Student: The target is a CENP-V/GFA domain-containing protein from Burkholderiales, with this sequence: MNELPLHEGGCLCGAVRYRIEGEPLTSGLCHCASCRRASGAPAVAWLTVHRDRFDWLTGAPFSYRSSPGVLRTFCGQCGTPLTYRRAGEETLDVTTATLDAPQDYPPREDTWPEERLPWFPCLASEAGAARLG

The starting minibinder is: GLDFYERHELAFEVMDEYLAERLGVPIEEIEGVPMVAHIVDLEPTIEAAVEAADIPGVSNEEIREAVRELLPEVAAEYRRRAAAQ

The predicted pose of the binder on its target:
């Protein structure tokens, strides 16, 4: 079998679309302050994929260089955050909530739990597990 | 050819070189300056996003002005390097 399943997603307004080929590498929930500020959300779900398995299909997102080698992409029309990547890495992260079928990719781990807002549950809490599952 | 991320990294690299020379500071002081880019085909747009950036001896307004003024030269050099790939 040489064909891999395709998964698509995009921004709120539809101007920027992407696809992912095959199975993602990891799925996580990031609590860090940078992710919170970049999204306006208390935490961000990320799906990690190999860079060779990701393509932009429609439009071109804007890129924000927040620090050396770090790029966050977002739609310039509606602001939807889309990807995060460090230069030199073979992977990138895609915002899980922007997939067409995000329910298929529940986060399996928390990252930066030491920066979690105290009122926001994590996967290890009963409240967090109920919300994710 | 260059992919999306390689194009953005090249565009930032060219801007970093020109900006470091214009401002008279080491390039490592520039590589931390937050910037927003949008590249459609071979036309990059780059803006400084420098509310919190701090280069000793250089104001944020000097950085913003330098990026705006340098962009045409940076775009031309970016196109030359991108075409050489």
């Amino acid at each position: 079998m040489n064909e891999l399943p395709l998964h698509e997603g995009g921004c709120l307004c539809g101007a920027v679309r992407y696809r992912i080929e095959g199975e993602p590498l990891t799925s996580g929930l990031c609590h860090c302050a940078s992710c919170r500020r970049a999204s306006g959300a208390p935490a961000v779900a990320w799906l990690t994929v190999h860079r060779d398995r990701f393509d932009w299909l429609t439009g071109a997102p804007f890129s924000y260089r927040s620090s050396p080698g770090v790029l966050r992409t977002f739609c310039g029309q509606c602001g939807t955050p889309l990807t995060y990547r460090r230069a030199g890495e073979e992977t990138l992260d895609v915002t899980t909530a922007t997939l067409d079928a995000p329910q298929d990719y529940p986060p399996r781990e928390d990252t930066w739990p030491e920066e979690r807002l105290p009122w926001f549950p994590c996967l290890a809490s009963e409240a967090g597990a109920a919300r994710l599952g | 050819g260059l992919d999306f991320y390689e194009r953005h990294e090249l565009a930032f690299e060219v801007m970093d070189e020109y900006l470091a020379e214009r401002l008279g500071v080491p390039i490592e002081e520039i590589e931390g300056v937050p910037m927003v880019a949008h590249i459609v085909d071979l036309e990059p747009t780059i803006e400084a996003a420098v509310e919190a950036a701090d280069i000793p001896g250089v104001s944020n307004e000097e950085i913003r002005e330098a990026v705006r003024e340098l962009l045409p030269e940076v775009a031309a050099e970016y196109r030359r390097r991108a075409a050489a790939q």

Tutor: Every structure and outcome here is a computed prediction, with no binding measurements behind it.

Student: How does the binder fare with E31→L + A37→M + H38→K?

Tutor: It underperforms badly in silico, with no reliable placement on the target. In the parent sequence, binder A37 pairs backbone to backbone with target S63, while H38 touches target F62 and hydrogen-bonds to the backbone of A60. Disturbing this strand may be the cause, but the three mutations cannot be separated.

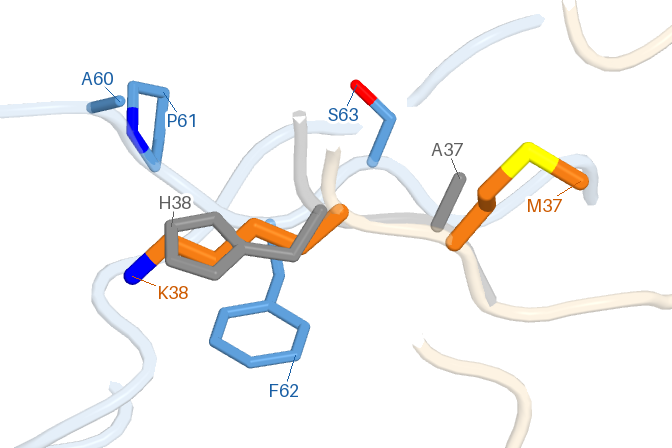
H38→K and A37→M near target A60, F62 and S63, with old side chains gray, new ones orange and target residues blue. Only one of the repeated predictions is pictured each time, with dashes for its possible hydrogen bonds; a bond that most other predictions lack is treated as absent in the text.

Student: What about E9→R + P34→R + A37→I?

Tutor: This candidate also underperforms heavily, and its docking is uncertain. Binder E9 had a salt bridge to target R85, which arginine would plausibly repel. The other mutations replace residues touching target Y64 and S63, so they could contribute too.

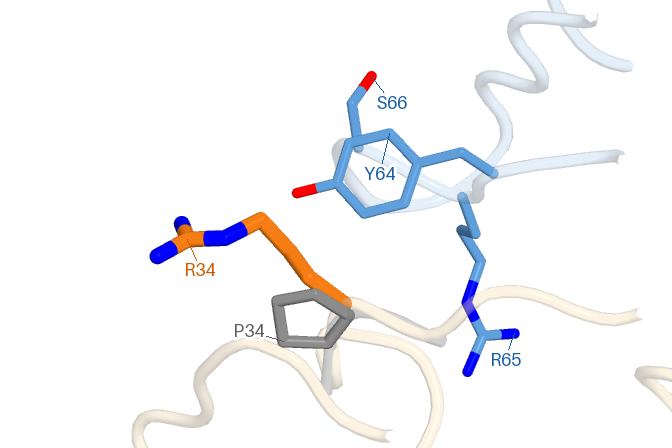
P34→R beside target Y64, R65 and S66.

Student: And P44→V?

Tutor: It outperforms the parent sequence in silico and takes its place. Neither residue keeps a stable contact with the target, though binder H8 newly reaches target L71. Valine suits a strand better than proline, so the benefit may come through the binder's fold.

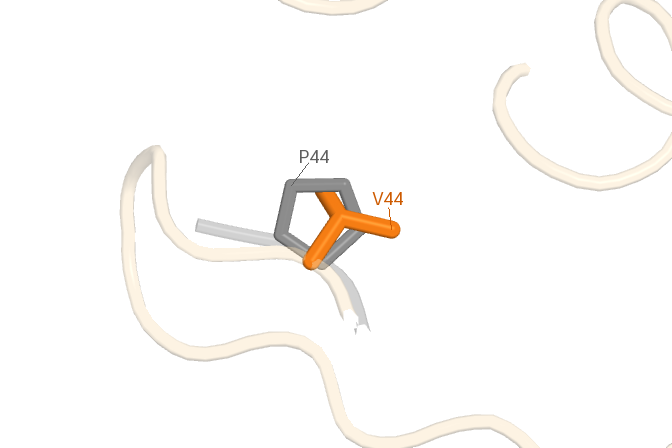
P44→V, with no target residue close enough to draw.

Student: What does Y5→I do?

Tutor: It underperforms. The tyrosine, on the binder's first helix, hydrogen-bonds to target T83 and rests against L71, R85 and L92. Isoleucine keeps only R85, probably because it is shorter and has no polar group.

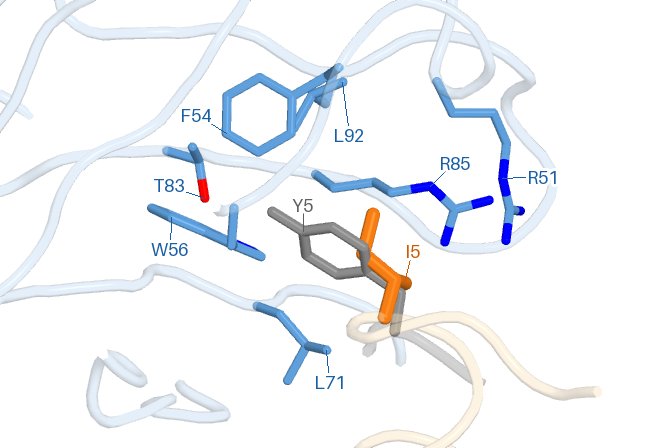
Y5→I among target L71, T83, R85 and L92.

Student: How about F4→Y + G32→E + P34→K?

Tutor: The trio outperforms in silico and becomes the parent sequence. Binder Y4 keeps the ring's contacts with target W56, P61 and T73 and adds a hydrogen bond to the P61 backbone. Binder E32 settles against target P68, K34 spans target Y64 and S66, and V36 gains target F62 and F74. Binder H8 loses some contacts, and no single mutation can take the credit.

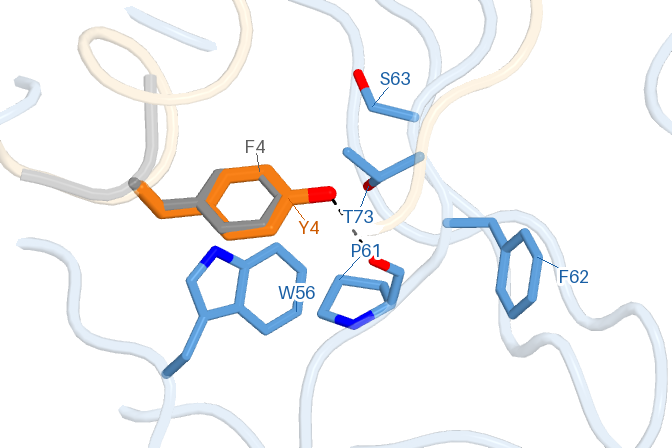
F4→Y beside target W56, P61 and T73.

Student: What happens with E32→D + M35→R?

Tutor: The candidate underperforms by a wide margin, and no dependable complex emerges. Binder M35 pairs with the backbone of target R65, so an arginine there may bring like charges together. Aspartate at 32 could also be too short for target P68.

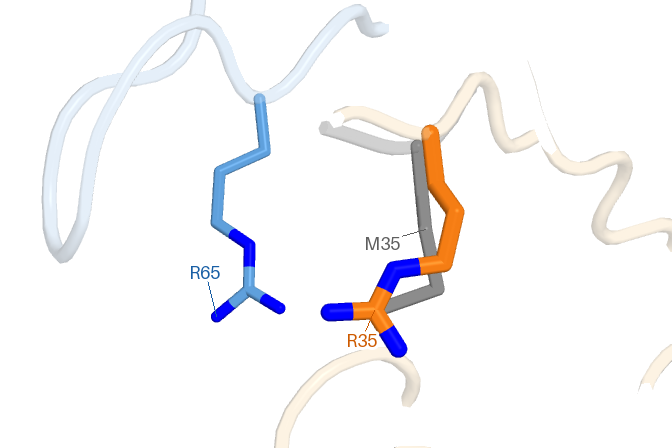
M35→R next to target R65.

Student: And I30→V + A37→L?

Tutor: That pair underperforms severely. Binder residue 30 loses its backbone hydrogen bond to target R65, while L37 keeps the pairing with target S63. Either the lost bond or the added bulk at 37 could be responsible.

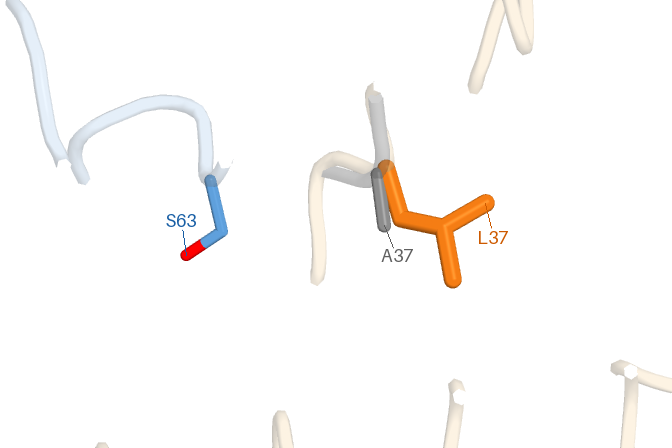
A37→L next to target S63.

Student: What of Y4→M + E31→V + V40→F?

Tutor: In silico, it underperforms. Binder M4 still touches target W56 and P61, but gives up T73 and the hydrogen bond, and binder E9 loses its salt bridge. These losses may outweigh V31's new contact with target P68. Binder residue 40 only grazes target A60 either way.

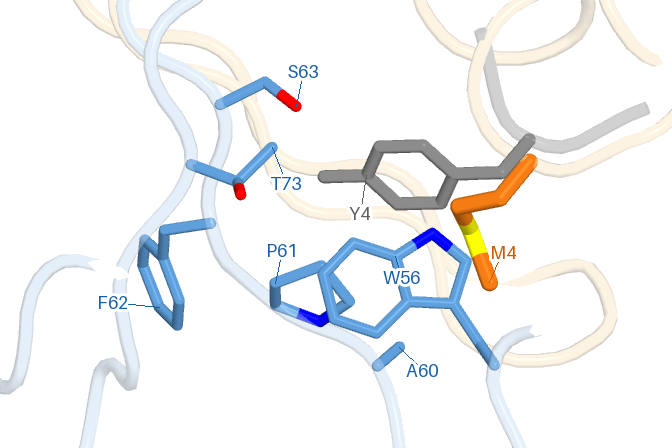
Y4→M near target W56, A60, P61 and T73.

Student: Does I39→L change anything?

Tutor: It underperforms the parent sequence. Both residues merely brush target A60, so the contacts offer no explanation. Isoleucine's stronger preference for strands might matter.

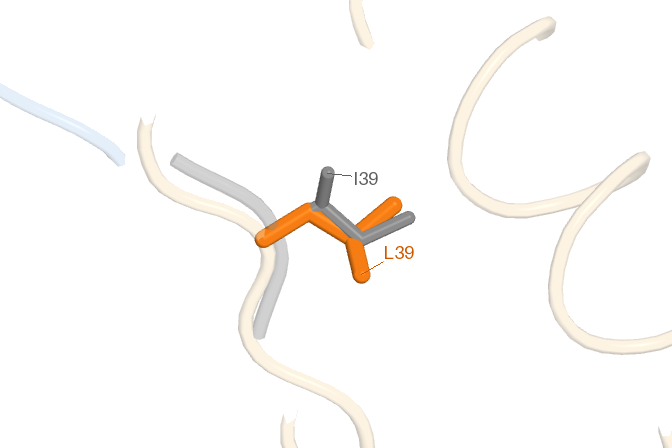
I39→L, with no target residue near enough to show.

Student: How does Y5→H compare?

Tutor: It performs about equally in silico, so tyrosine stays. Histidine retains the hydrogen bond to target T83 and the R85 contact, trading target L92 for W56. That same R85 switches its salt bridge from binder E9 to D3. A smaller ring that can hydrogen-bond seems sufficient.

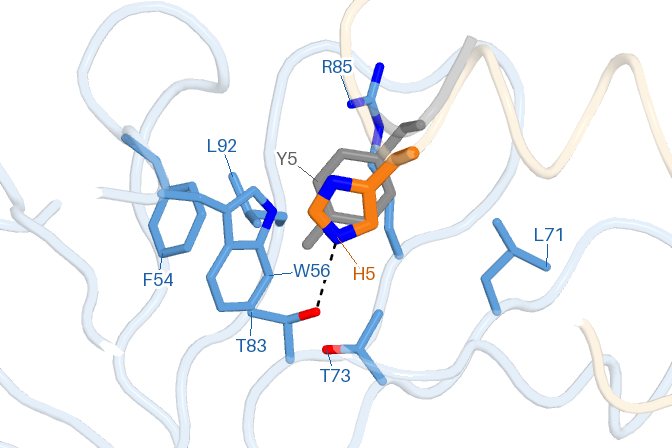
Y5→H among target W56, T83, R85 and L92.

Student: And Y5→Q + V36→M?

Tutor: Together they underperform sharply. Although polar, binder Q5 makes no hydrogen bond to target T83, and M36 keeps target F62 and F74 but loses Y64. The result fits a preference for a ring at 5, though either mutation could be costly.

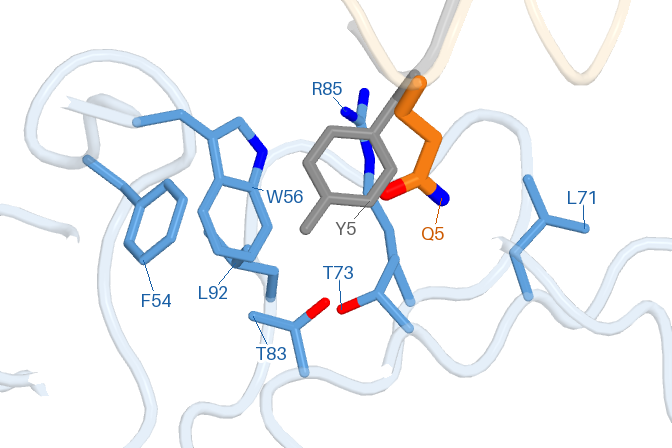
Y5→Q near target L71, T83 and R85.

Student: What comes of E9→D + I30→V?

Tutor: This candidate outperforms in silico and is the new parent sequence. Binder D9 keeps the salt bridge to target R85, and V30 the backbone hydrogen bond to target R65, so the contacts do not explain the gain. Valine is evidently tolerated here, which casts suspicion on A37→L in the earlier pair.

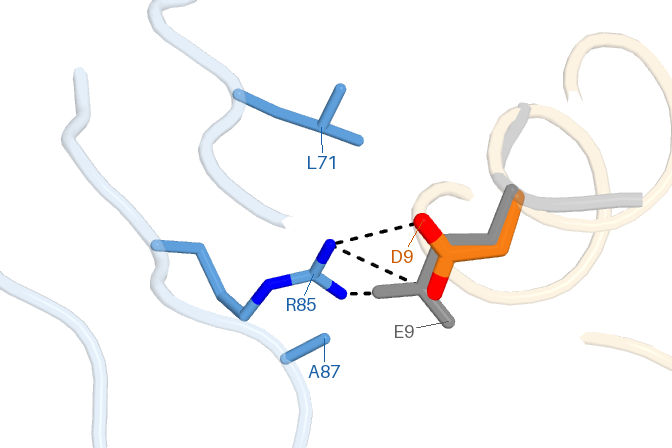
E9→D near target L71, R85 and A87.

Student: What about M35→I + A37→S?

Tutor: It underperforms greatly. Both backbone pairings, with target R65 and S63, survive, but binder V36 between them loses target F62 and F74. The strand may sit less snugly, despite contacts gained elsewhere.

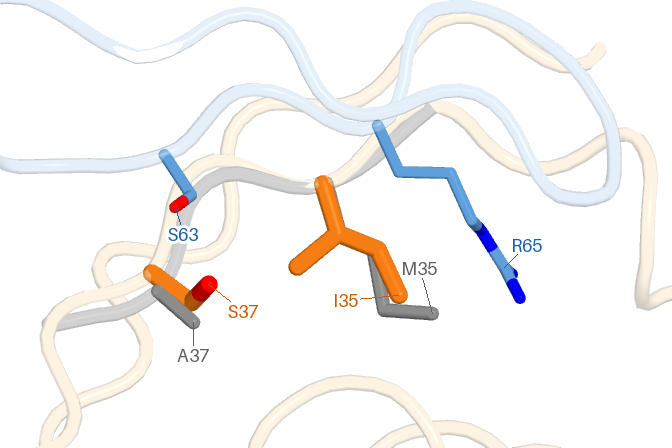
M35→I and A37→S alongside target S63 and R65.

Student: How does Y4→E fare?

Tutor: Glutamate underperforms tyrosine in silico. It touches only target W56, giving up P61, T73 and the hydrogen bond. A charged side chain is probably a poor substitute for a ring on this largely nonpolar patch.

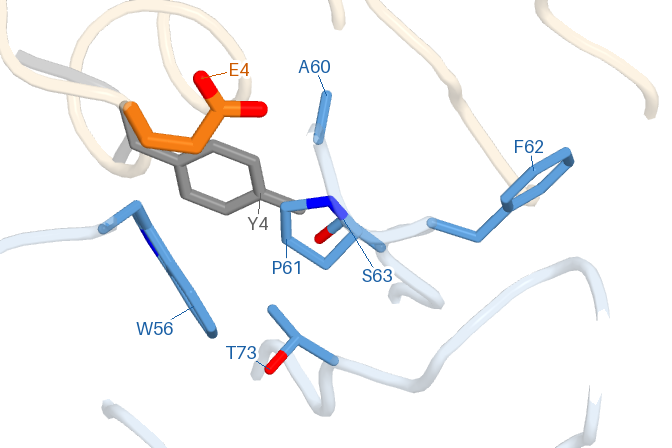
Y4→E near target W56, P61 and T73.

Student: And K34→L?

Tutor: This single mutation underperforms by a large margin. Leucine still touches target Y64 and S66, yet binder V36 again loses target F62 and F74. Lysine may help position the neighboring strand in a way leucine does not.

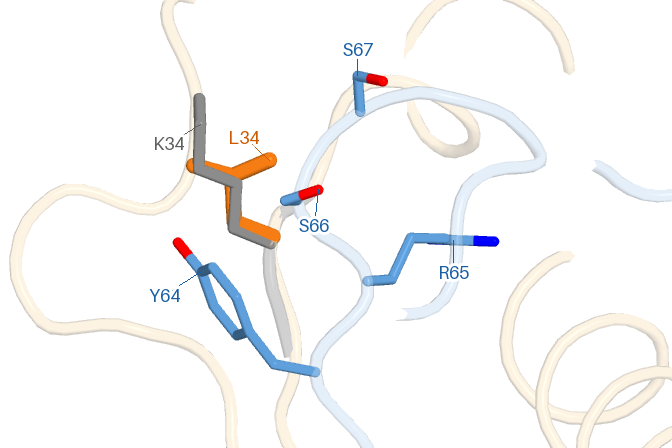
K34→L beside target Y64 and S66.

Student: What do E31→D + M35→F do?

Tutor: They underperform in silico. Binder D31 reaches target P68, and F35 lies against target R65 while keeping the backbone pairing. Once more, though, binder V36 loses target F62 and F74, which may matter more than those additions.

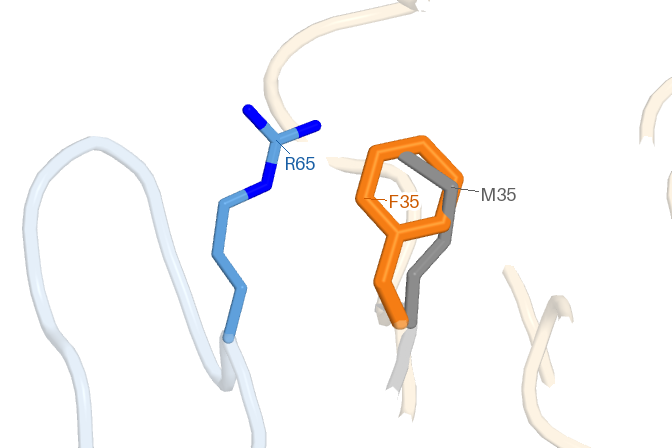
M35→F next to target R65.

Student: How about A49→M?

Tutor: It comes out roughly level with the parent sequence and is not kept. Methionine reaches from a binder loop to target Y64, which alanine hardly touches, but that extra contact brings no clear predicted benefit.

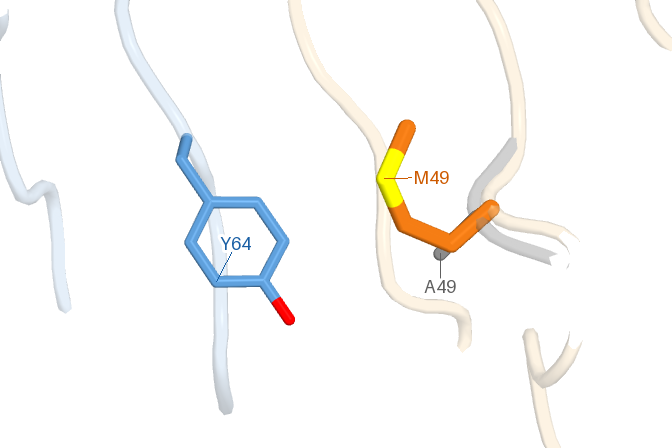
A49→M near target Y64.

Student: And D9→E + M35→L?

Tutor: The pair underperforms in silico. The salt bridge to target R85 and the pairing with target R65 both remain, so the contacts leave the drop unexplained. Undoing E9→D could be the cause, as could replacing methionine.

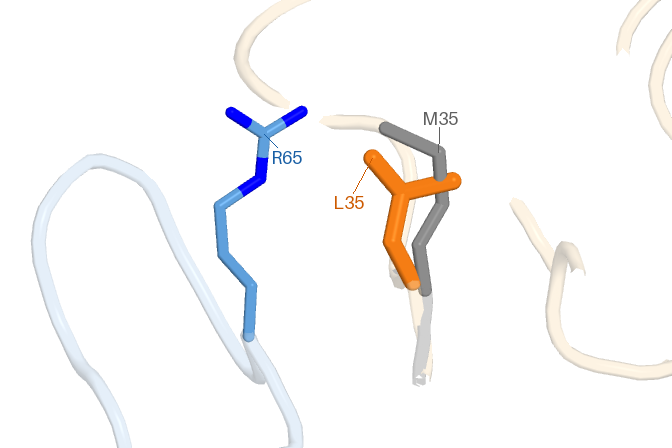
M35→L next to target R65.

Student: Which design is best overall?

Tutor: The one carrying F4→Y + E9→D + I30→V + G32→E + P34→K + P44→V. It far outperforms the starting binder in silico, with a confidently predicted interface.

Its sequence is: GLDYYERHDLAFEVMDEYLAERLGVPIEEVEEVKMVAHIVDLEVTIEAAVEAADIPGVSNEEIREAVRELLPEVAAEYRRRAAAQ

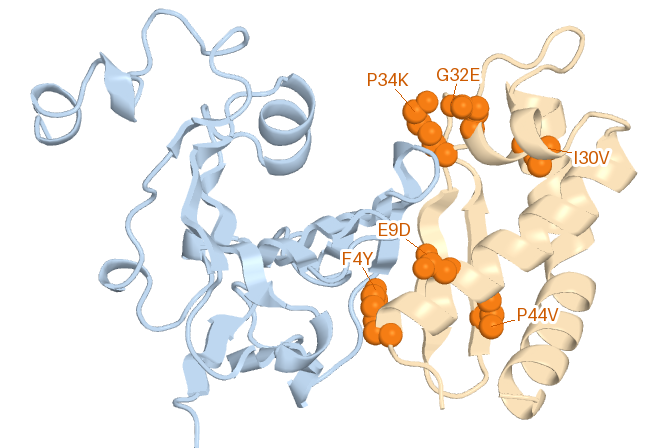
The final complex, with the target pale blue, the binder pale orange and side chains that differ from the start as orange spheres.

Student: What does this target want from a binder?

Tutor: The predictions favor a helix and a strand working together. On the helix, they favor rings that can hydrogen-bond: tyrosine at 4, against target W56 and P61, and tyrosine or histidine at 5, bonded to target T83. Binder aspartates 3, 9 and 16 meet target R51, R85 and R65 respectively, while F12 rests on target R65 and L71.

The binder's strand pairs with target R65 and S63 through M35 and A37, with V36 against target F62 and F74 and H38 bonded to the target's A60 backbone. Nearby, the predictions favor lysine over leucine at binder position 34, isoleucine over leucine at 39 and valine over proline at 44.

They disfavor losing the ring at 4 or 5 and, more tentatively, placing positive charges opposite the target's arginines. Replacing binder M35 or A37 also looks risky: every such candidate underperforms, although each carries other mutations too.